Changing a nanobody's side chains against a STAS domain-containing protein

The target is a bacterial STAS domain-containing protein, with the sequence: MPEFSVTTEIRDQPRVVIVRTVGYIDDHAGEKIKKVVQALMEKGEKNFLFSFGGSPVINSTGIACLLEVCEEIGFSLQGKVAFCCLSKAIAEVFRMMGITSVYQIYDQEESALPGFSR

The starting binder is a nanobody, numbered sequentially along its chain: EVQLVESGGGLVQAGGFLRLSCELRGSTSGIYYRAWFRQAPGKEREFVAGMLSSNTYLEFVKGRFTISRDNAKSTVYLQMSSLKPEDTAIYFCARIDLSGDSDFLKLPAYWGRGTQVTVSS

Co-folded model of the target and the binder:
Amino acid sequence: MPEFSVTTEIRDQPRVVIVRTVGYIDDHAGEKIKKVVQALMEKGEKNFLFSFGGSPVINSTGIACLLEVCEEIGFSLQGKVAFCCLSKAIAEVFRMMGITSVYQIYDQEESALPGFSR
Amino acid sequence: EVQLVESGGGLVQAGGFLRLSCELRGSTSGIYYRAWFRQAPGKEREFVAGMLSSNTYLEFVKGRFTISRDNAKSTVYLQMSSLKPEDTAIYFCARIDLSGDSDFLKLPAYWGRGTQVTVSS
């Protein structure tokens, strides 16, 4: 199976970190995401867009890690979190858990960027 | 096998307080997400708050409603404060099983029958 990977891109106007994942989001993946996000938060980044176009599925431990990271972003610096490019499977899980009631979900990265203006 | 029993609803004045309880009867093994949803007449069911077994939680009605639990009683609570007439709804508790590493999270969601909350002005 291909190894999980995470990459980041920082955009300006508005300032946002795009976090792109490839592969199954399990506990190992969740920990990698958490470490990447925490490092960027330490450098002052406040706004994060999780782009899951390369990640068709997520399991329970991956969700737990992700929710911990999202809570930290919102609490720590009054940052914003959004998601985009969700598979049908992930979108259904997010809907059933109420994640879609708390965070904005976009179809594509470019449609999400204006949501971080403010 | 799994049953969710809500209690604590009732009639309350605006600005008032209620605590809803949701007792889980049946299997407690595994990882699961406990949540509260509400539905007002003529509206779709909406998320209120949820909690993982790890104490990570989500709250939609920020600052006024708090989810908590008592593991000894297998019970999850929704503490409701500063209630407003627009909070009037049937409140349902739910359990979503997150056990397993399958590519699909098959979501056997269990729902209680609901408890009515009515907030008068």

All structures and binding outcomes here are computed predictions, not measurements.

The first trial changes the binder's Tyr33 to Phe in CDR1 and Leu52 to Trp in CDR2. Tyr33 lies against the target's Met97 and hydrogen bonds to its backbone, while Leu52 rests on the target's Ala64. On a quick pass, the pair seems to hurt predicted binding badly. No reliable bound arrangement emerges. Losing the tyrosine hydroxyl or adding a bulky indole could each be responsible, and the starting design remains the running best.

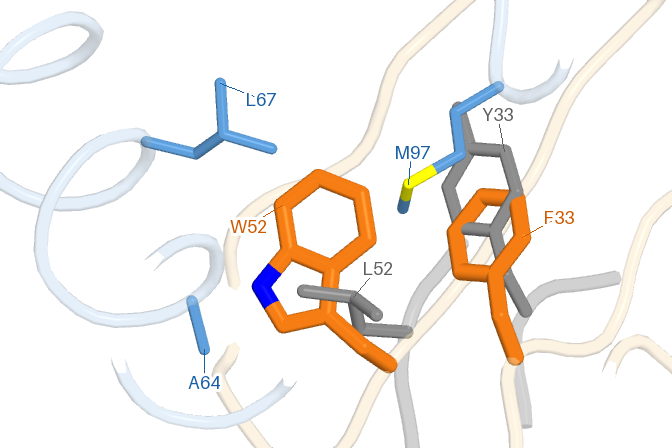
Tyr33 to Phe and Leu52 to Trp near the target's Ala64, Leu67 and Met97, with old side chains gray, new ones orange and target residues blue. Here and below, any dashes link polar atoms that lie close in one sampled model; only those that persist from model to model count as bonds in the text.

The second trial changes Leu58 to Arg in CDR2, where the leucine sits among the target's Leu67, Ile99, Val102 and Tyr103. Predicted affinity after this change is reduced. Arg58 contacts the target's Glu71 instead, and the binder's Phe60 moves from the target's Ser101 to Leu67. Approaching an opposite charge apparently does not repay leaving a hydrophobic patch, so Leu58 stays.

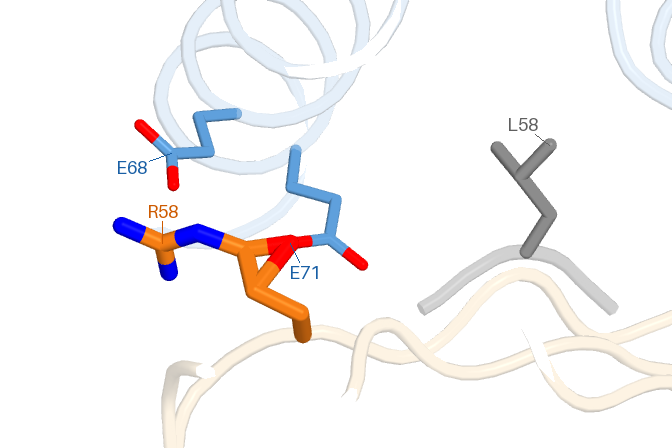
Leu58 to Arg near the target's Glu68 and Glu71, with the old binder laid onto the new pose.

For the third trial, consider Asp103 to Glu in CDR3, where the aspartate only grazes the target's Tyr24. The change tends to improve modelled binding. Glu103 settles against Val57 in a target loop. Its extra methylene probably supplies reach and a little nonpolar surface while keeping the charge. This design becomes the running best.

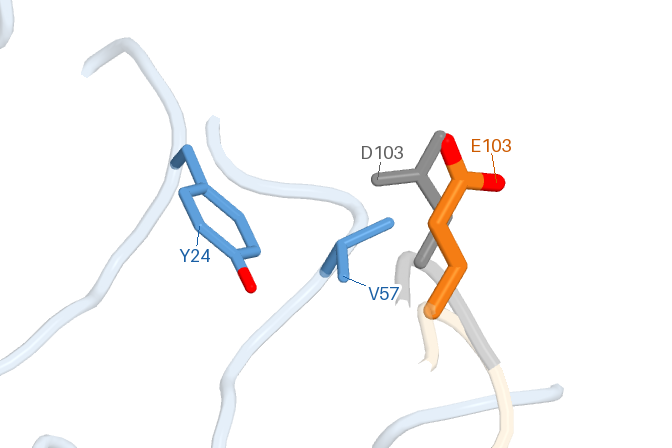
Asp103 to Glu beside the target's Tyr24 and Val57.

The fourth trial changes Ser99 to Arg, at a CDR3 position that brushes the target's Ser60. Placed in the running best, the arginine shifts predicted binding unfavorably. It makes the same faint contact, so the contacts do not explain the loss. Ser99 is retained.

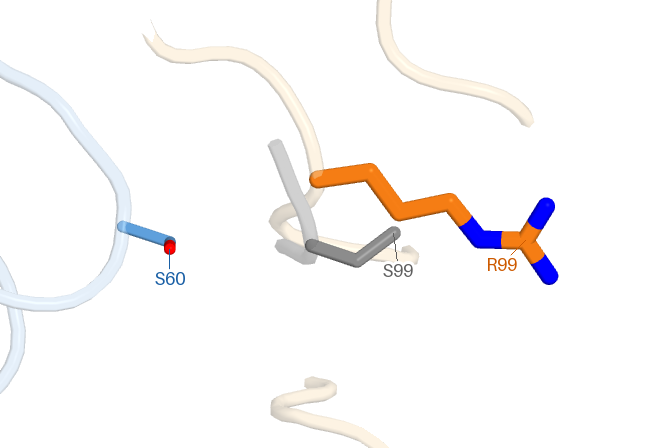
Ser99 to Arg beside the target's Ser60.

The fifth trial combines Ile31 to Leu in CDR1 with Asn55 to Gly and Tyr57 to Thr in CDR2. Ile31 has no lasting contact with the target, and the other two only skim its Glu71. Together, these changes in the binder are predicted to strengthen binding. Leu31 reaches the target's Ala64, Gly55 makes no stable contact, and Thr57 hydrogen bonds to the target's Glu71 through both backbone and side chain. A short hydroxyl side chain lets both groups approach one carboxylate, which may help, though credit cannot be divided here. All three changes carry forward.

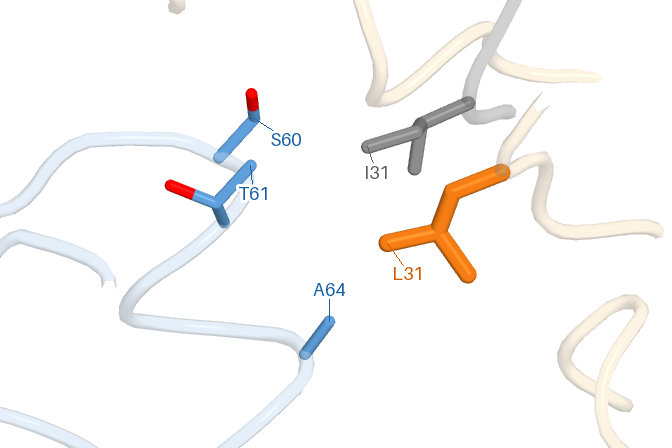
Ile31 to Leu near the target's Ser60, Thr61 and Ala64.

The sixth trial makes Leu52 to Met, Leu58 to Trp and, in CDR3, Leu105 to Ile. On the target, Leu52 now covers Ala64 and Leu67, Leu58 occupies its hydrophobic patch, and Leu105 meets Glu92 and Val93. The variant behaves in the model as a severely compromised binder. Met52 merely grazes the target's Met97, Trp58 contacts Leu67 and Met97 but loses the rest of the patch, and Ile105 keeps only Val93. All three side chains remain hydrophobic, which suggests that shape matters too. None is kept.

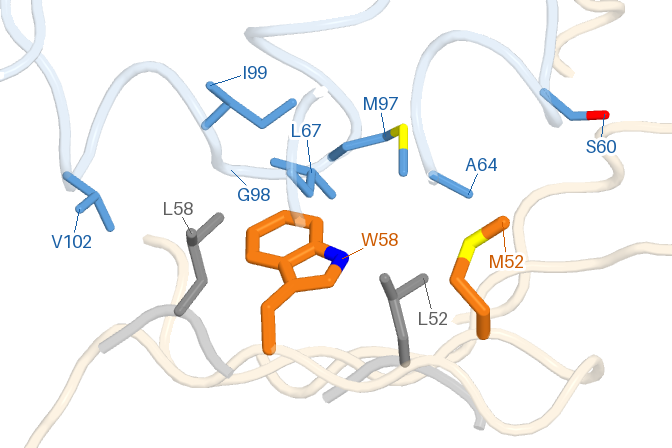
Leu52 to Met and Leu58 to Trp near the target's Ala64, Leu67, Met97, Ile99 and Val102.

The seventh trial changes Gly100 to Asp in CDR3, where the glycine lightly touches the target's Ser60. At a quick look, it seems neutral for predicted binding. Asp100 hovers by the target's Asn59, Ser60 and Thr61 without engaging them firmly, and the backbone of the binder's Ser102 gains a hydrogen bond to the target's Tyr24. The carboxylate appears to be tolerated without finding a partner. The running best is unchanged.

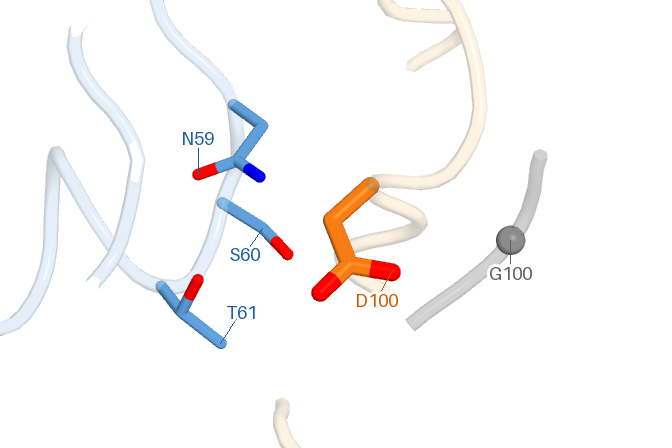
Gly100 to Asp near the target's Asn59, Ser60 and Thr61, with the old binder laid onto the new pose.

The eighth trial changes Tyr33 to His, replacing the ring that lies on the target's Met97 and bonds to its backbone. Computed affinity for the target is reduced. His33 preserves both interactions, but the binder's Leu58 loses touch with the target's Ile99. The smaller, more polar ring may support the surrounding packing less well, even with a hydrogen bond in place. Tyr33 stays.

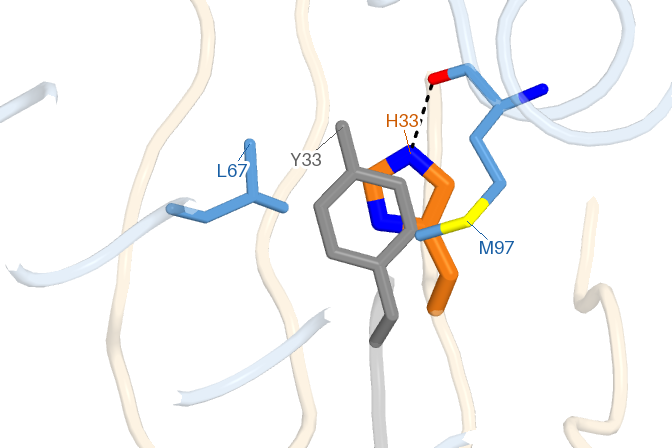
Tyr33 to His near the target's Leu67 and Met97.

In the ninth trial, consider Thr57 to Gly, at the residue that hydrogen bonds to the target's Glu71. This tends to worsen predicted binding. Gly57 has only a glancing contact with that glutamate, and even the backbone bond disappears. Threonine therefore seems to supply a hydroxyl and also hold the main chain in position, and it is kept.

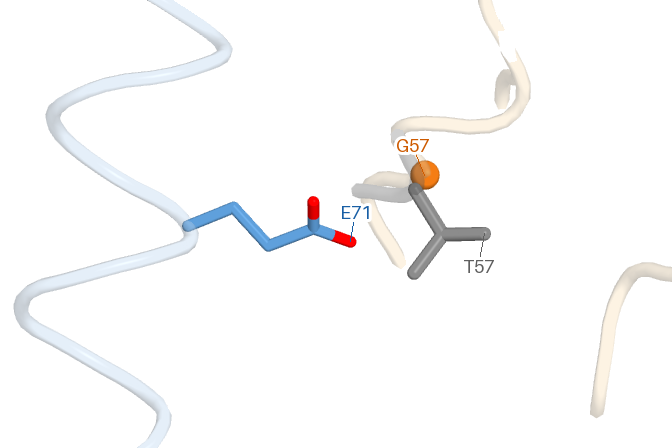
Thr57 to Gly beside the target's Glu71.

The tenth trial combines Thr56 to Ser and Leu58 to Trp in CDR2 with Ile96 to Ala in CDR3. Thr56 lies along the target's Leu67, Glu68 and Glu71, Leu58 fills its patch, and Ile96 touches the target's Met96. Introduced into the running best, the set shifts modelled binding very unfavorably. Ser56 only brushes the glutamates, Trp58 retains just Leu67, and Ala96 loses steady contact. The binder's Thr57 also loses its backbone bond to Glu71. Trimming two side chains while enlarging another probably spoils the fit, though no single change can be blamed. All are discarded.

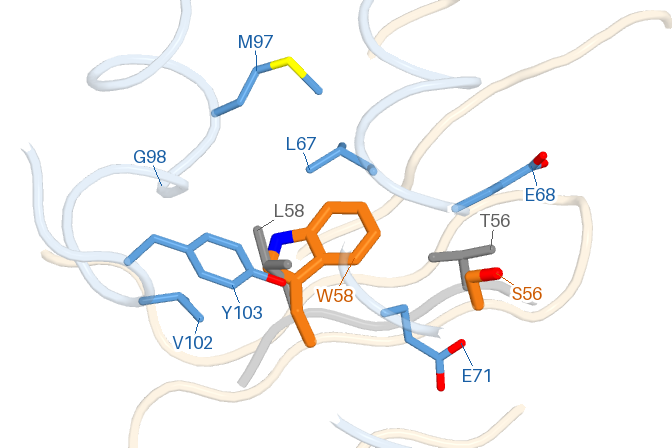
Thr56 to Ser and Leu58 to Trp near the target's Leu67, Glu68, Glu71, Val102 and Tyr103.

The eleventh trial pairs Gly100 to Asp with Ser102 to Gly in CDR3. Gly100 grazes the target's Ser60, and Ser102 has no regular contact. This pair of binder changes is expected to strengthen binding. Asp100 now nestles against the target's Asn59 and Ser60 and hydrogen bonds to both the backbone and side chain of Ser60, while the binder's Leu98 gives up its backbone bond to that serine. Gly102 makes no steady contact. Since Asp100 alone is predicted to be neutral, the glycine may let the loop bend to seat the carboxylate, although Gly102 is not tested by itself. Both carry forward.

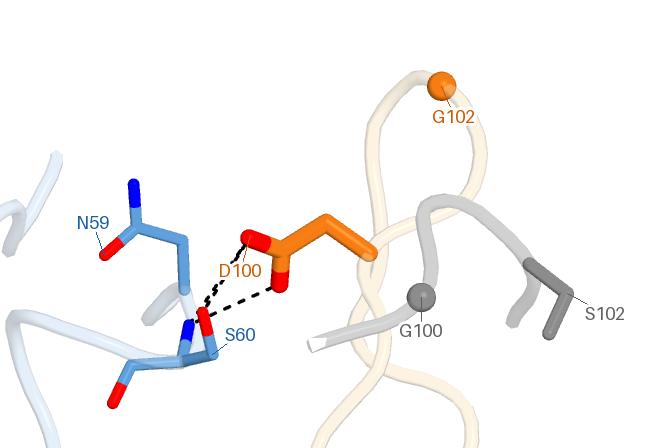
Gly100 to Asp and Ser102 to Gly near the target's Asn59 and Ser60, with the old binder laid onto the new pose.

The twelfth trial changes Ser54 to Thr, at a CDR2 position with no stable target contact. The variant behaves as an improved binder in the prediction. Thr54 also stays clear of the target, but the binder's Leu31 regains contact with the target's Ala64, which had lapsed. The branched side chain may steady the neighboring loops, though the contacts offer little explanation. Thr54 joins the running best.

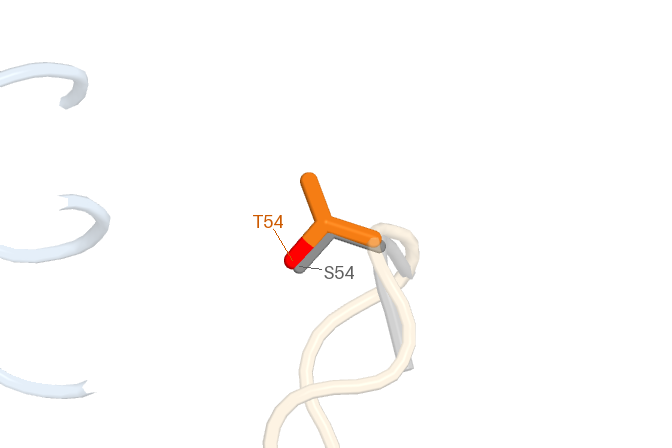
Ser54 to Thr, with no target residue close enough to be drawn.

The thirteenth trial makes Lys106 to Val and Ala109 to Pro in CDR3, where neither original residue consistently touches the target. A quick pass suggests that they hurt predicted binding. Val106 meets the target's Val93 and Met96, and the binder's Pro109 and Ile96 also contact Met96. However, the binder's Leu107 loses both Val93 and Met96, and Asp100 sits less closely on the target's Ser60. The new contacts seem to displace useful ones, and the pair is dropped.

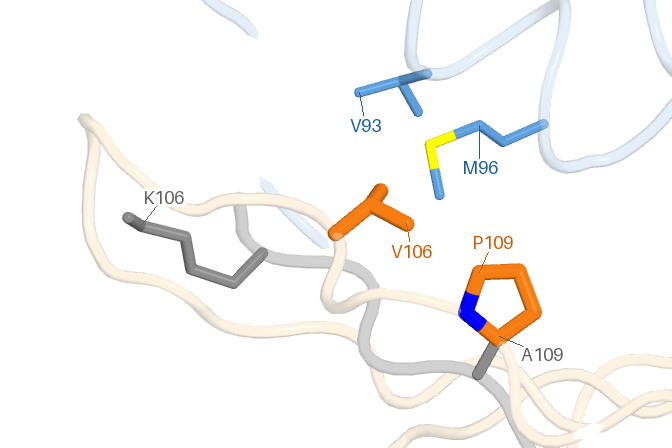
Lys106 to Val and Ala109 to Pro near the target's Val93 and Met96.

The fourteenth trial makes Ala109 to Pro alone, again replacing an alanine without steady target contact. Predicted affinity afterward is reduced. Pro109 skims the target's Met96, while the binder's Ile96 and Phe104 gain contacts with the target's Met96 and Val93, respectively. Yet Asp100 loses its hydrogen bonds to the target's Ser60, and Leu31 leaves Ala64. Proline restricts the backbone and may reshape CDR3, since both variants containing it disturb Asp100. Ala109 stays.

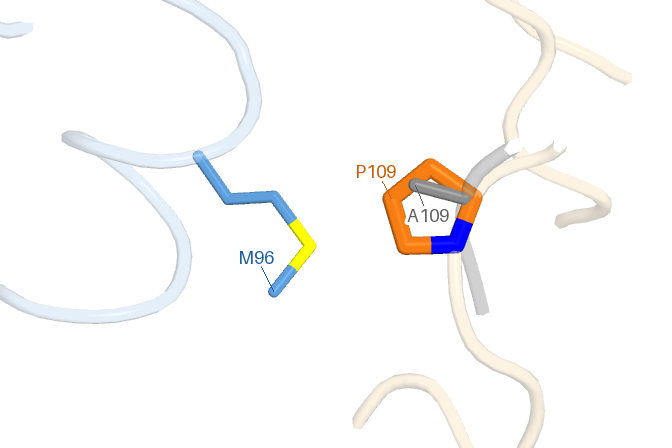
Ala109 to Pro beside the target's Met96.

For the fifteenth trial, consider Gly30 to Ser in CDR1, where the glycine has no persistent target contact. This tends to leave computed binding about where it was. Ser30 does not engage the target either, so the position seems to have room for a small side chain but no use for it. The running best keeps Gly30.

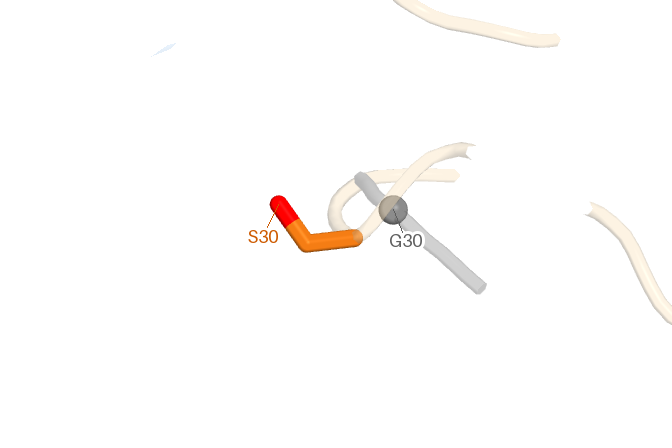
Gly30 to Ser, with no target residue close enough to be drawn.

The sixteenth trial changes Leu52 to Phe, replacing the side chain that covers the target's Ala64 and Leu67. When placed in the running best, it shifts predicted binding sharply for the worse. Phe52 keeps those contacts and adds the target's Ile63 and Met97, so a wider footprint is no guarantee of a better fit. The rigid ring may be too bulky here. A preference for leucine's shape would also fit the variants carrying Trp52 and Met52, though those include other changes. Leu52 is retained.

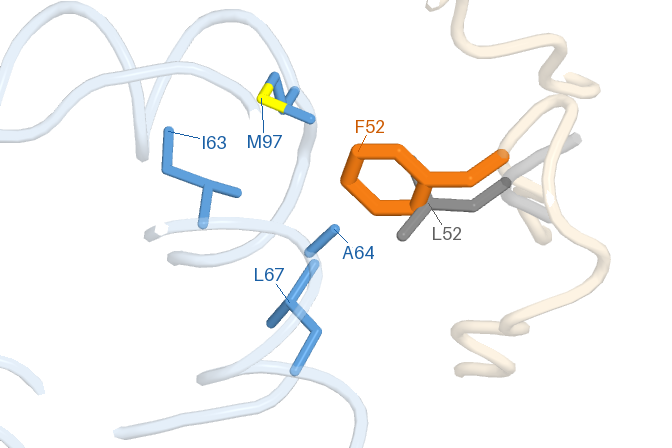
Leu52 to Phe among the target's Ile63, Ala64, Leu67 and Met97.

The best design overall comes from the twelfth trial and carries Ile31 to Leu, Ser54 to Thr, Asn55 to Gly, Tyr57 to Thr, Gly100 to Asp, Ser102 to Gly and Asp103 to Glu. It is predicted to bind far better than the starting design, with a confidently modelled interface.

Its sequence is: EVQLVESGGGLVQAGGFLRLSCELRGSTSGLYYRAWFRQAPGKEREFVAGMLSTGTTLEFVKGRFTISRDNAKSTVYLQMSSLKPEDTAIYFCARIDLSDDGEFLKLPAYWGRGTQVTVSS

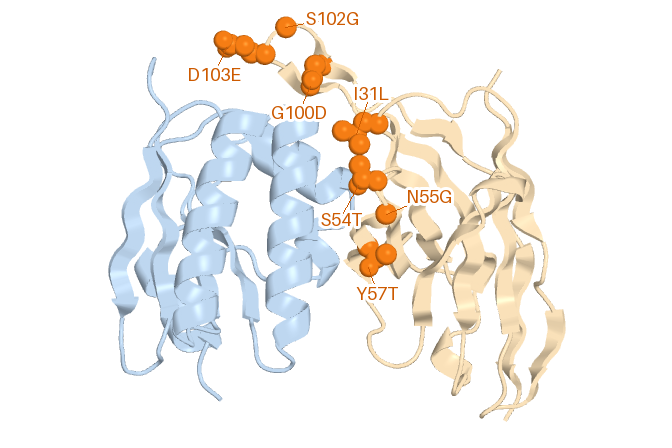
The whole final complex, with the target pale blue, the binder pale orange and the side chains that differ from the start as orange spheres.

Against this target, the predictions favor a closely fitted hydrophobic center. The binder needs leucine's size and shape at position 52, over the target's Ala64 and Leu67, and at 58, against Ile99, Val102 and Tyr103. Tyrosine is preferred at 33, where it covers the target's Met97 and bonds to its backbone. The binder's Leu31, Phe47, Thr56, Phe60, Leu98, Leu105 and Leu107 complete the packing, although their individual contributions are not isolated.

Around that center, the predictions favor well-placed polar groups on the binder: Thr57 for the target's Glu71, Asp100 accompanied by Gly102 for its Ser60, and Glu103 by its Tyr24. Threonine is also favored at 54, away from direct contact. They disfavor an aromatic ring at 52, arginine at 58 or 99, histidine at 33, glycine at 57 and proline at 109, as well as the combinations containing tryptophan at 58. Added contacts are best avoided when they disturb the packing and hydrogen bonds already in place.